# Substitutions in a minibinder against a bacterial DUF4313 domain-containing protein

Target sequence: MEEQKTLGYDWEFGHEELMLEVGAYTYGDRLYIGLCHMEEGRKESFADLTINLPYSPAEQNEAYIDTFAEKSKLNFIRKHKLGKVLPETGYSGYARYRKVAFDLDRLASFDQKGVEKYRKLHEPPKENKQKKRNRGEVR

Starting binder sequence: MSEEERREALKRRVIAMIYEIMARGADAPEFEEIRRLVDERGDILSARELILLLQKAQLILNFLVHGPPDNRLQ

This is the structural model for those sequences.
Amino acid sequence: MEEQKTLGYDWEFGHEELMLEVGAYTYGDRLYIGLCHMEEGRKESFADLTINLPYSPAEQNEAYIDTFAEKSKLNFIRKHKLGKVLPETGYSGYARYRKVAFDLDRLASFDQKGVEKYRKLHEPPKENKQKKRNRGEVR
Amino acid sequence: MSEEERREALKRRVIAMIYEIMARGADAPEFEEIRRLVDERGDILSARELILLLQKAQLILNFLVHGPPDNRLQ
């Protein structure tokens, strides 16, 4: 634990050193990625990297990207090799959202506990039923 | 961009965000405090303080527009 692994984030108003927080949205158990920082000794939210579009398609490792400072967020994702920006878009009202296929193993380098919890959330229950082919909703 | 120009640009962005939130009928105490702080001290808030207010306001707007992100910051 411990170490404040941070990632450089460059946007219109400067440079930030941000920590990733990986979790799930309660609605749909979709992938959540937040960006936080230390402020006066406390870990506080700085921004959301993702946004939840529960009626737009997303695999387990995919998420739509928040539009506030979108260019900076997409550059951040690319710079740190967090995932691959997909050609698909999602919609909510009149807004269009870019979609990213995240590398969960890469994300785990920055928030191991969050990714472990997220993967466990998406594991099938322990049943003796023959599993459907594992789609890797993580993958 | 000079430091004062950057500060003024940030202040305008915060004010624009405040109006967007007001248009959606927000009544959260956190939003009222942001609005009051900008009204009373907007000319003397530092660029860093304005950045933090901008990001707090953006998180409020995301909540209002897209619903509660219930597991934010697990």

Every structure and outcome here is a computed prediction rather than a laboratory measurement.

## Round 1: R6→D

Q: Binder R6, in helix 1, rests against target F13 and hydrogen-bonds to its backbone. If we make R6→D, do we lose predicted affinity?

A: Yes, predicted affinity falls, and the variant cannot be placed reliably. A negative charge may be unwelcome near the acidic target E12. The starting design remains the incumbent, the best so far.

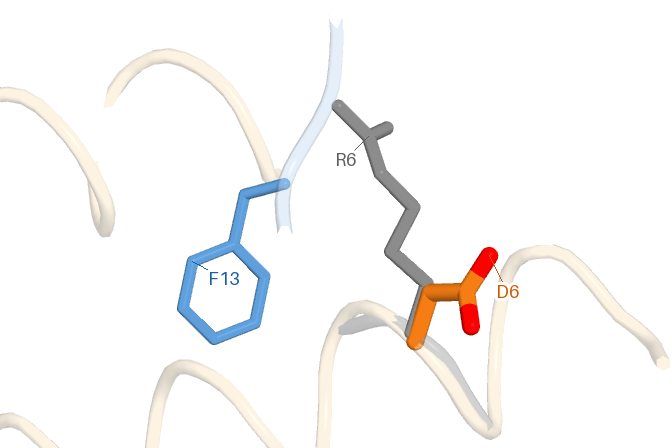
R6→D is overlaid on the earlier pose beside target F13, with the old side chain gray, the new one orange and the target blue. In every panel, a dashed line is a polar contact in that particular model; a bond that most other predictions lack is treated as absent in the text.

## Round 2: N71→V

Q: Binder N71, in the loop after helix 3, grazes target A24, T26 and Y32. Does modelled binding survive N71→V intact?

A: No, it is predicted to weaken, and no dependable pose emerges. A branched, nonpolar side chain may suit this loop position poorly. N71 stays.

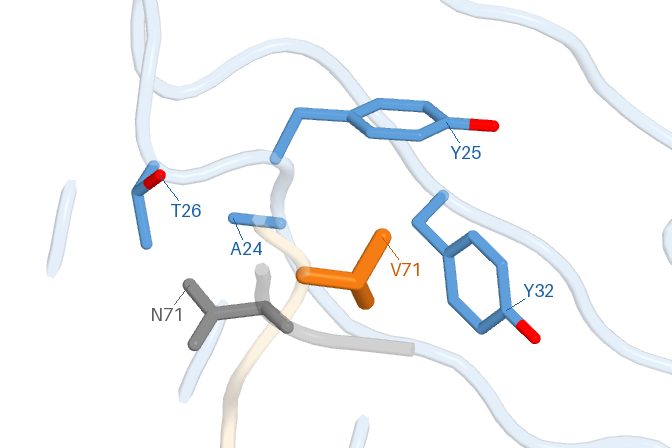
N71→V is shown with target A24, Y25, T26 and Y32.

## Round 3: R72→W and L73→H

Q: In the binder's loop, R72 forms a salt bridge with target D48, and L73 lies against target E21 and C36. Do R72→W and L73→H together strengthen, weaken or preserve predicted binding?

A: They weaken it, by this estimate. The binder shifts, setting W72 against target G23, A24, K117 and L121, while H73 meets target E21 and hydrogen-bonds to target D111. Losing the salt bridge and some helix packing against target F13, F46 and F68 probably outweighs these gains. Neither substitution can be blamed alone, and both are dropped.

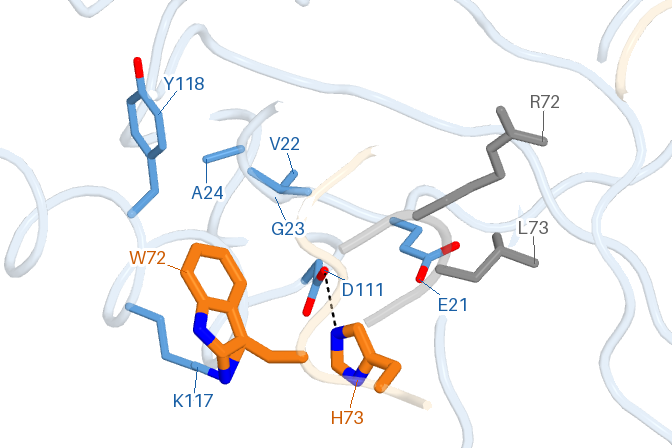
R72→W and L73→H appear near target E21, G23, A24, D111 and K117, with the old binder overlaid on the new pose.

## Round 4: L52→S and N71→H

Q: Binder L52, in helix 3, skims target H37 and E39, while binder N71 brushes target A24, T26 and Y32. Is the variant with L52→S and N71→H predicted to improve on the incumbent?

A: No, it is a large step backward, with no trustworthy pose. Such light contacts do not explain the drop, and the two effects cannot be separated. Neither substitution is kept.

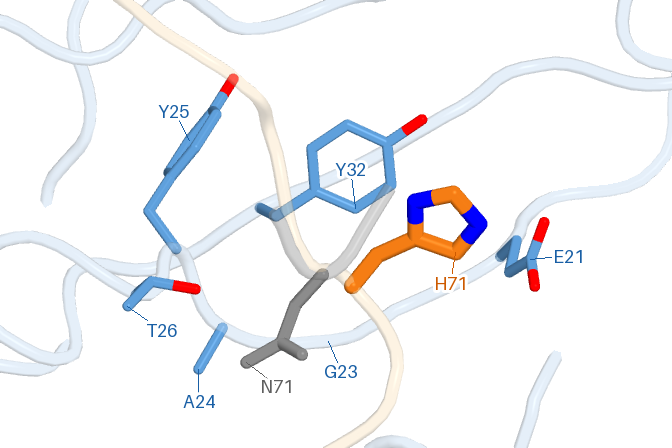
N71→H is shown with target E21, A24, Y25, T26 and Y32.

## Round 5: L59→Q

Q: Binder L59, in helix 3, sits against S45 and A47 on a target strand. If we make L59→Q, do we lose predicted affinity?

A: Yes, predicted affinity falls steeply, and the pose becomes uncertain. Glutamine may bury a polar amide without partners where leucine offers nonpolar packing. L59 stays.

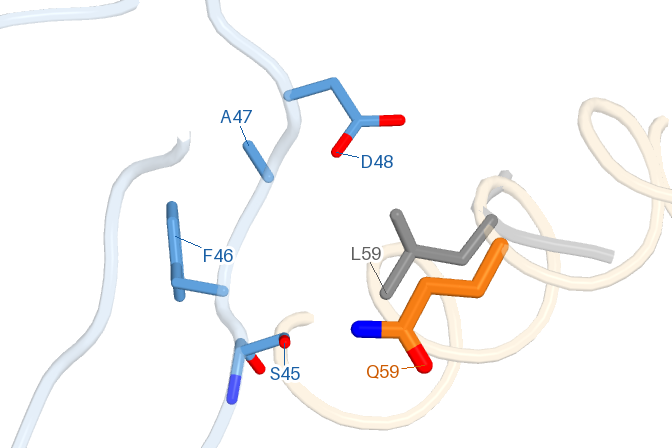
L59→Q is overlaid on the earlier pose beside target S45, F46, A47 and D48.

## Round 6: A9→E and Q74→N

Q: Binder A9, in helix 1, has no stable target contact, and the terminal Q74 only just reaches target E21. Does modelled binding survive A9→E and Q74→N intact?

A: No, it is predicted to weaken, and the variant has no reliable placement. The contacts offer no clear explanation, and both substitutions are discarded.

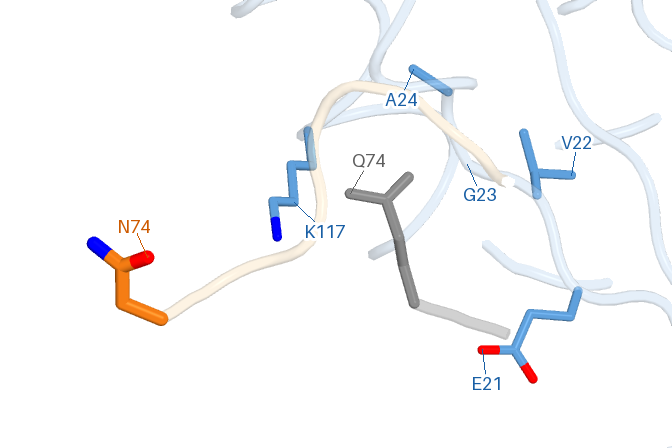
Q74→N is overlaid on the earlier pose near target E21, V22, G23, A24 and K117.

## Round 7: Q55→S

Q: Binder Q55, in helix 3, contacts target W11 and F46 and hydrogen-bonds to the latter's backbone. Is Q55→S expected to strengthen, weaken or preserve binding?

A: It strengthens binding greatly, by this estimate. S55 keeps both interactions with target F46 but leaves target W11. Elsewhere, binder R13 gains contact with target F68, and binder L73 loses its packing against target E21. The shorter side chain may supply the same hydrogen bond with less crowding. This variant becomes the incumbent.

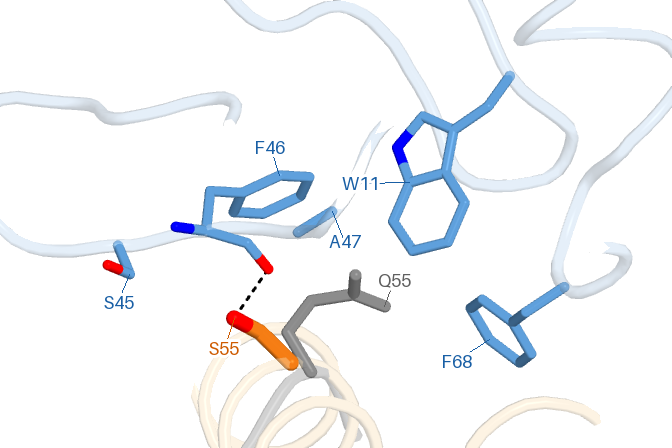
Q55→S is shown with target W11, S45, F46, A47 and F68.

## Round 8: R48→P

Q: Binder R48, in helix 3, forms salt bridges with target E16 and E39. Is the R48→P variant predicted to improve on the incumbent?

A: No, it is a major step backward, without a credible pose. Proline removes the positive charge and can distort a helix, and either could be responsible. R48 stays.

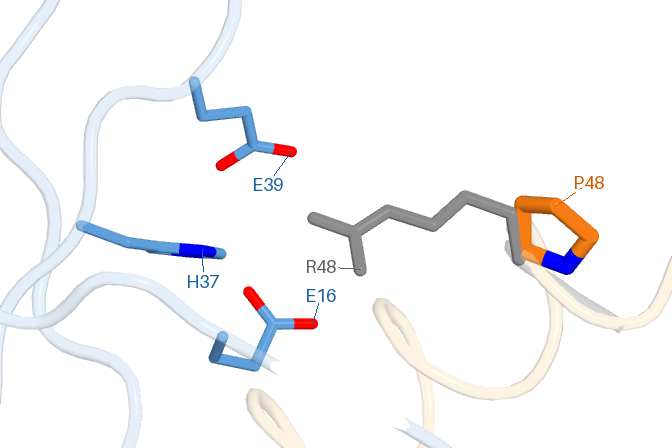
R48→P is shown with target E16, H37 and E39.

## Round 9: R6→T

Q: Binder R6 still touches target F13 and hydrogen-bonds to its backbone. If we make R6→T, do we lose predicted affinity?

A: No, predicted affinity is about the same. T6 contacts target F13 without the hydrogen bond, and binder R13 leaves target F68. Arginine thus seems dispensable at position 6, suggesting that aspartate itself is the problem in round 1. The incumbent keeps R6.

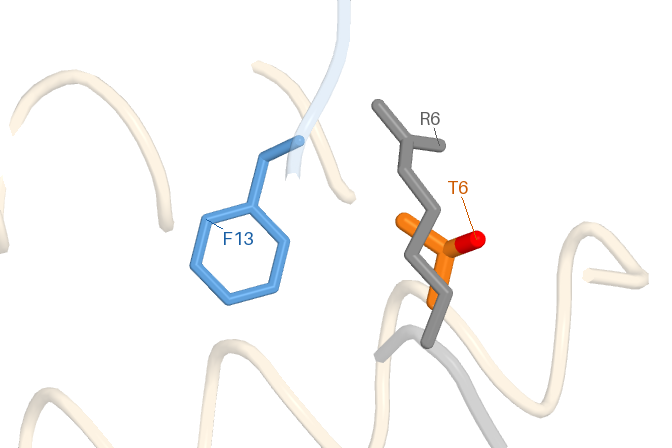
R6→T is shown beside target F13.

## Round 10: L59→P

Q: Binder L59 covers target S45 and A47 from within helix 3. Does modelled binding survive L59→P intact?

A: No, it is predicted to weaken sharply. The binder takes a different pose, with P59 only grazing target T67, A95 and Y97. Proline probably disturbs the helix, but glutamine also fares badly here, so leucine's packing likely matters too. L59 is retained.

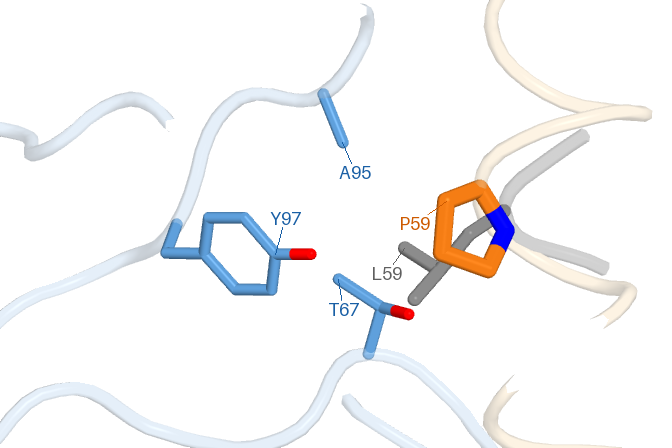
L59→P appears near target T67, A95 and Y97, with the old binder overlaid on the new pose.

## Round 11: L52→F

Q: Binder L52 now leans on target E39. What is the best estimate: does L52→F strengthen, weaken or preserve binding?

A: It weakens binding, by this prediction. F52 still meets target E39, while binder R72 gains contact with target Y32 and binder R13 loses target F68. A bulky ring may fit less comfortably beside the glutamate, though the contacts do not settle this. L52 stays.

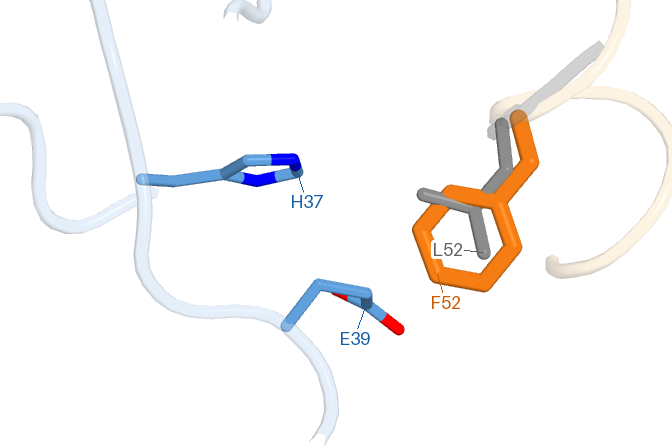
L52→F is shown with target H37 and E39.

## Round 12: Q58→F

Q: Binder Q58, in helix 3, lies against target F68. Is the Q58→F variant predicted to improve on the incumbent?

A: No, it is far worse, and its pose is unresolved. Although its target neighbour is aromatic, a rigid ring may crowd this spot or sit poorly near the charged target D48 and D66. Q58 stays.

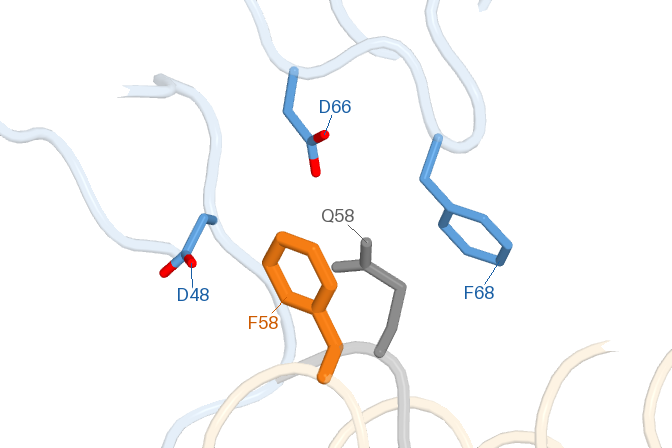
Q58→F is overlaid on the earlier pose beside target D48, D66 and F68.

## Round 13: H66→F and D70→A

Q: Binder H66, in helix 3, touches target I51 and hydrogen-bonds to the backbone of target N52. In the loop, binder D70 pairs backbone to backbone with target A24. If we make H66→F and D70→A, do we lose predicted affinity?

A: No, we gain predicted affinity. F66 spreads across target I51, N52, L53 and Y97, and A70 keeps the backbone bond. Binder N71 gains a hydrogen bond to target E21, while binder R13 leaves target F68. Broader nonpolar packing may help, as may removing a negative charge near an acidic surface, but neither is tested alone. Both substitutions enter the incumbent.

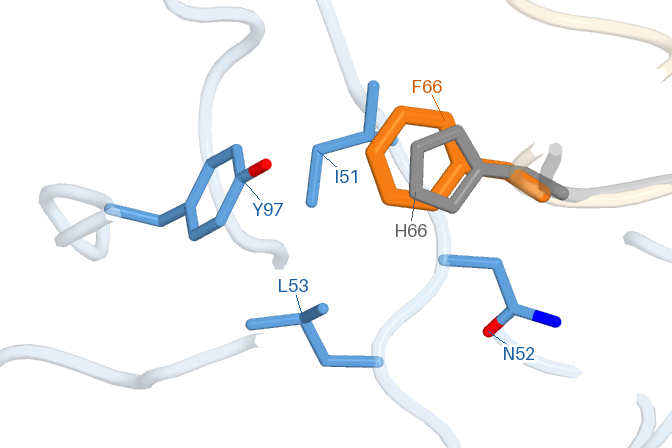
H66→F is shown with target I51, N52, L53 and Y97.

## Round 14: L10→K

Q: Binder L10, in helix 1, rests on target F13. Does modelled binding survive L10→K intact?

A: Yes, it is predicted to stay essentially intact. K10 still meets target F13, plausibly through its hydrocarbon stem. That ring now contacts binder V14 and M17 in place of R6 and R13, and binder L59 reaches target F46. The incumbent keeps L10.

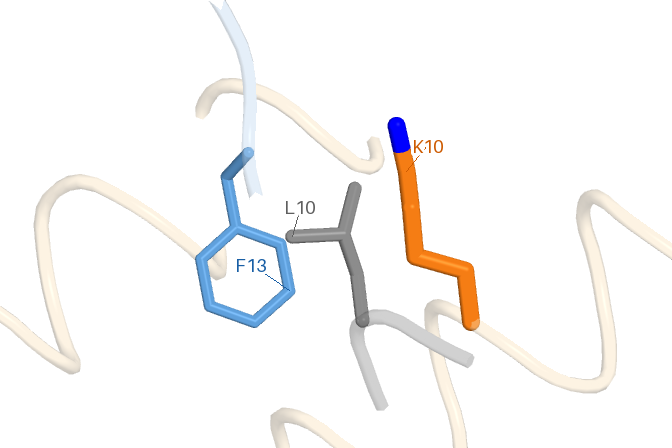
L10→K appears beside target F13, with the old binder overlaid on the new pose.

## Round 15: I21→T

Q: Binder I21, in helix 1, makes no lasting contact with the target. Is I21→T expected to strengthen, weaken or preserve binding?

A: It strengthens binding, by this estimate, although T21 makes no lasting contact either. Binder L52 gains packing against target F46, and target F13 trades binder R6 and R13 for V14 and M17. The helices may settle differently, but the same trade brings no gain in round 14, so the cause is uncertain. T21 joins the incumbent.

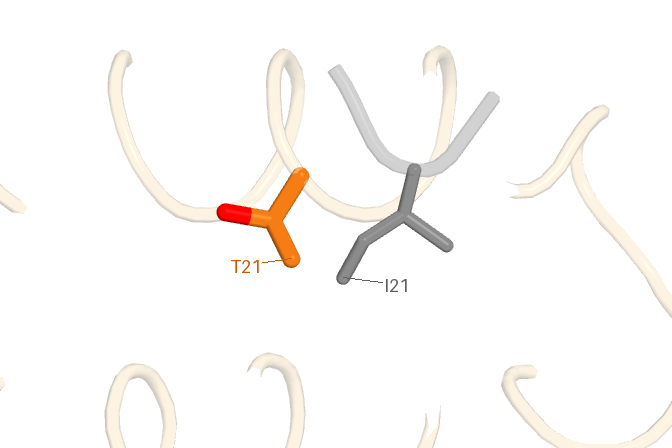
I21→T appears with the old binder overlaid on the new pose and no target residue near enough to draw.

## Round 16: R48→K and K56→A

Q: In helix 3, binder R48 and K56 form salt bridges with target E16 and E39, respectively. Is the variant with R48→K and K56→A predicted to improve on the incumbent?

A: No, it is a large step backward. K48 merely brushes target E39, A56 has no stable contact, and binder L52 loses target F46. Losing both salt bridges is the likely cause, though each substitution's share is unknown. Neither is kept.

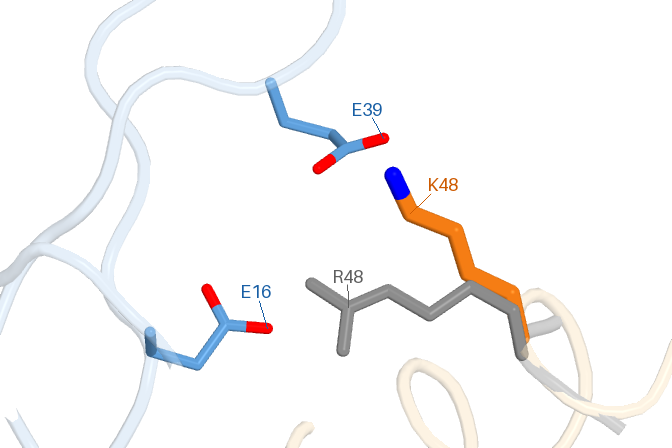
R48→K is shown with target E16 and E39.

## Round 17: N71→D

Q: Binder N71 now hydrogen-bonds to target E21. If we make N71→D, do we lose predicted affinity?

A: No, predicted affinity is roughly kept. D71 only skims target E21 and K117, and binder R72 loses a hydrogen bond to target Y32. Aspartate resembles asparagine in shape, unlike valine, so loop geometry may matter more than these bonds. N71 stays.

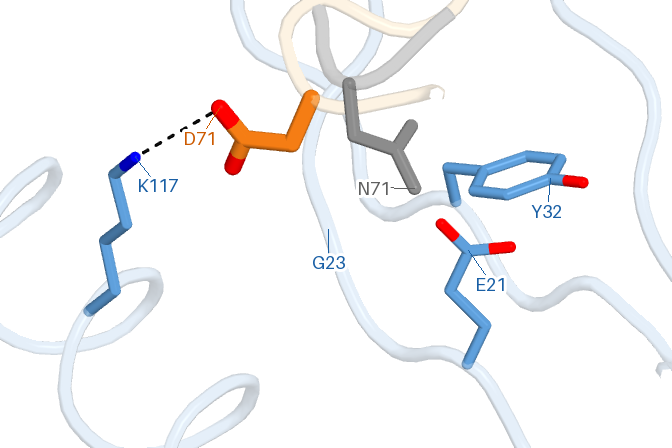
N71→D is shown with target E21, G23, Y32 and K117.

## Round 18: R13→K

Q: Binder R13, in helix 1, forms a salt bridge with target E12. Does modelled binding survive R13→K intact?

A: Yes, it is predicted to remain about the same. K13 keeps the bridge, suggesting that either positive side chain serves. The incumbent is unchanged.

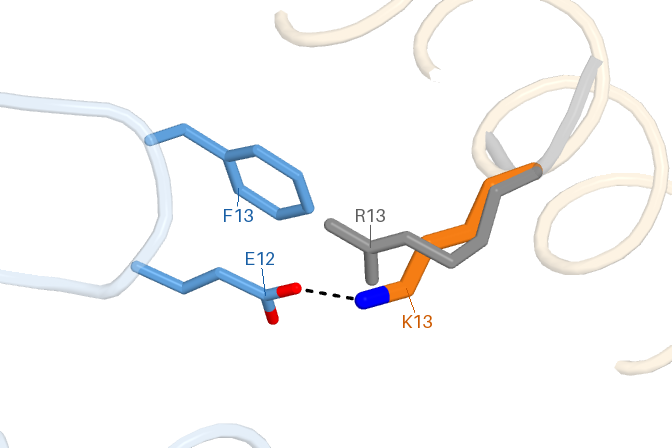
R13→K is shown with target E12 and F13.

## The resulting design

The best design overall carries I21→T, Q55→S, H66→F and D70→A, and is predicted to bind far better than the start, with a confidently modelled interface.

Final binder sequence: MSEEERREALKRRVIAMIYETMARGADAPEFEEIRRLVDERGDILSARELILLLSKAQLILNFLVFGPPANRLQ

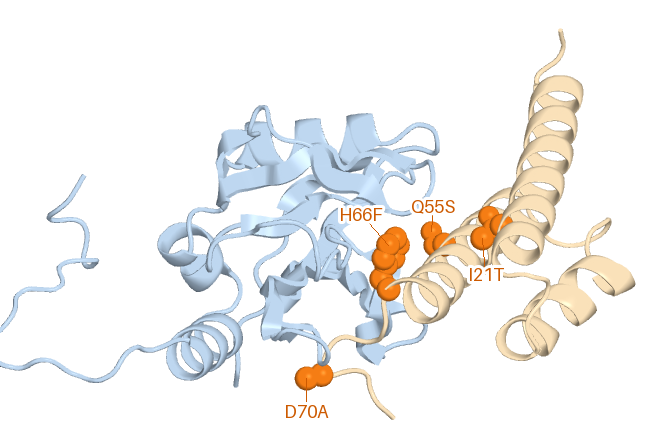
The whole final complex shows the target in pale blue, the binder in pale orange and the side chains changed from the start as orange spheres.

## What this target wants from a binder

The predictions favor an interface centred on binder helix 3. Its nonpolar I51, L52 and L54 cover target W11, F13, F46 and F68, while leucine at 59 lies along target S45 to A47. Small, polar serine is favored over glutamine at binder position 55, and glutamine over phenylalanine at 58. Binder F66, tested only together with A70, suits the patch around target I51, L53 and Y97.

Around this core, the predictions favor positive charges, with binder R13, R48, K56 and R72 pairing with target E12, E16, E39 and D48, respectively. Lysine also serves at 13. Binder L10, V14 and M17 offer hydrocarbon to target F13, and threonine at 21 appears to help indirectly. The binder's loop makes backbone bonds to target A24 and T26, and accepts asparagine or aspartate at 71.

In the binder, the predictions argue against proline at 48 or 59, glutamine at 59, phenylalanine at 52 or 58, aspartate at 6, valine at 71, and combinations that give up the salt bridges from 48, 56 or 72.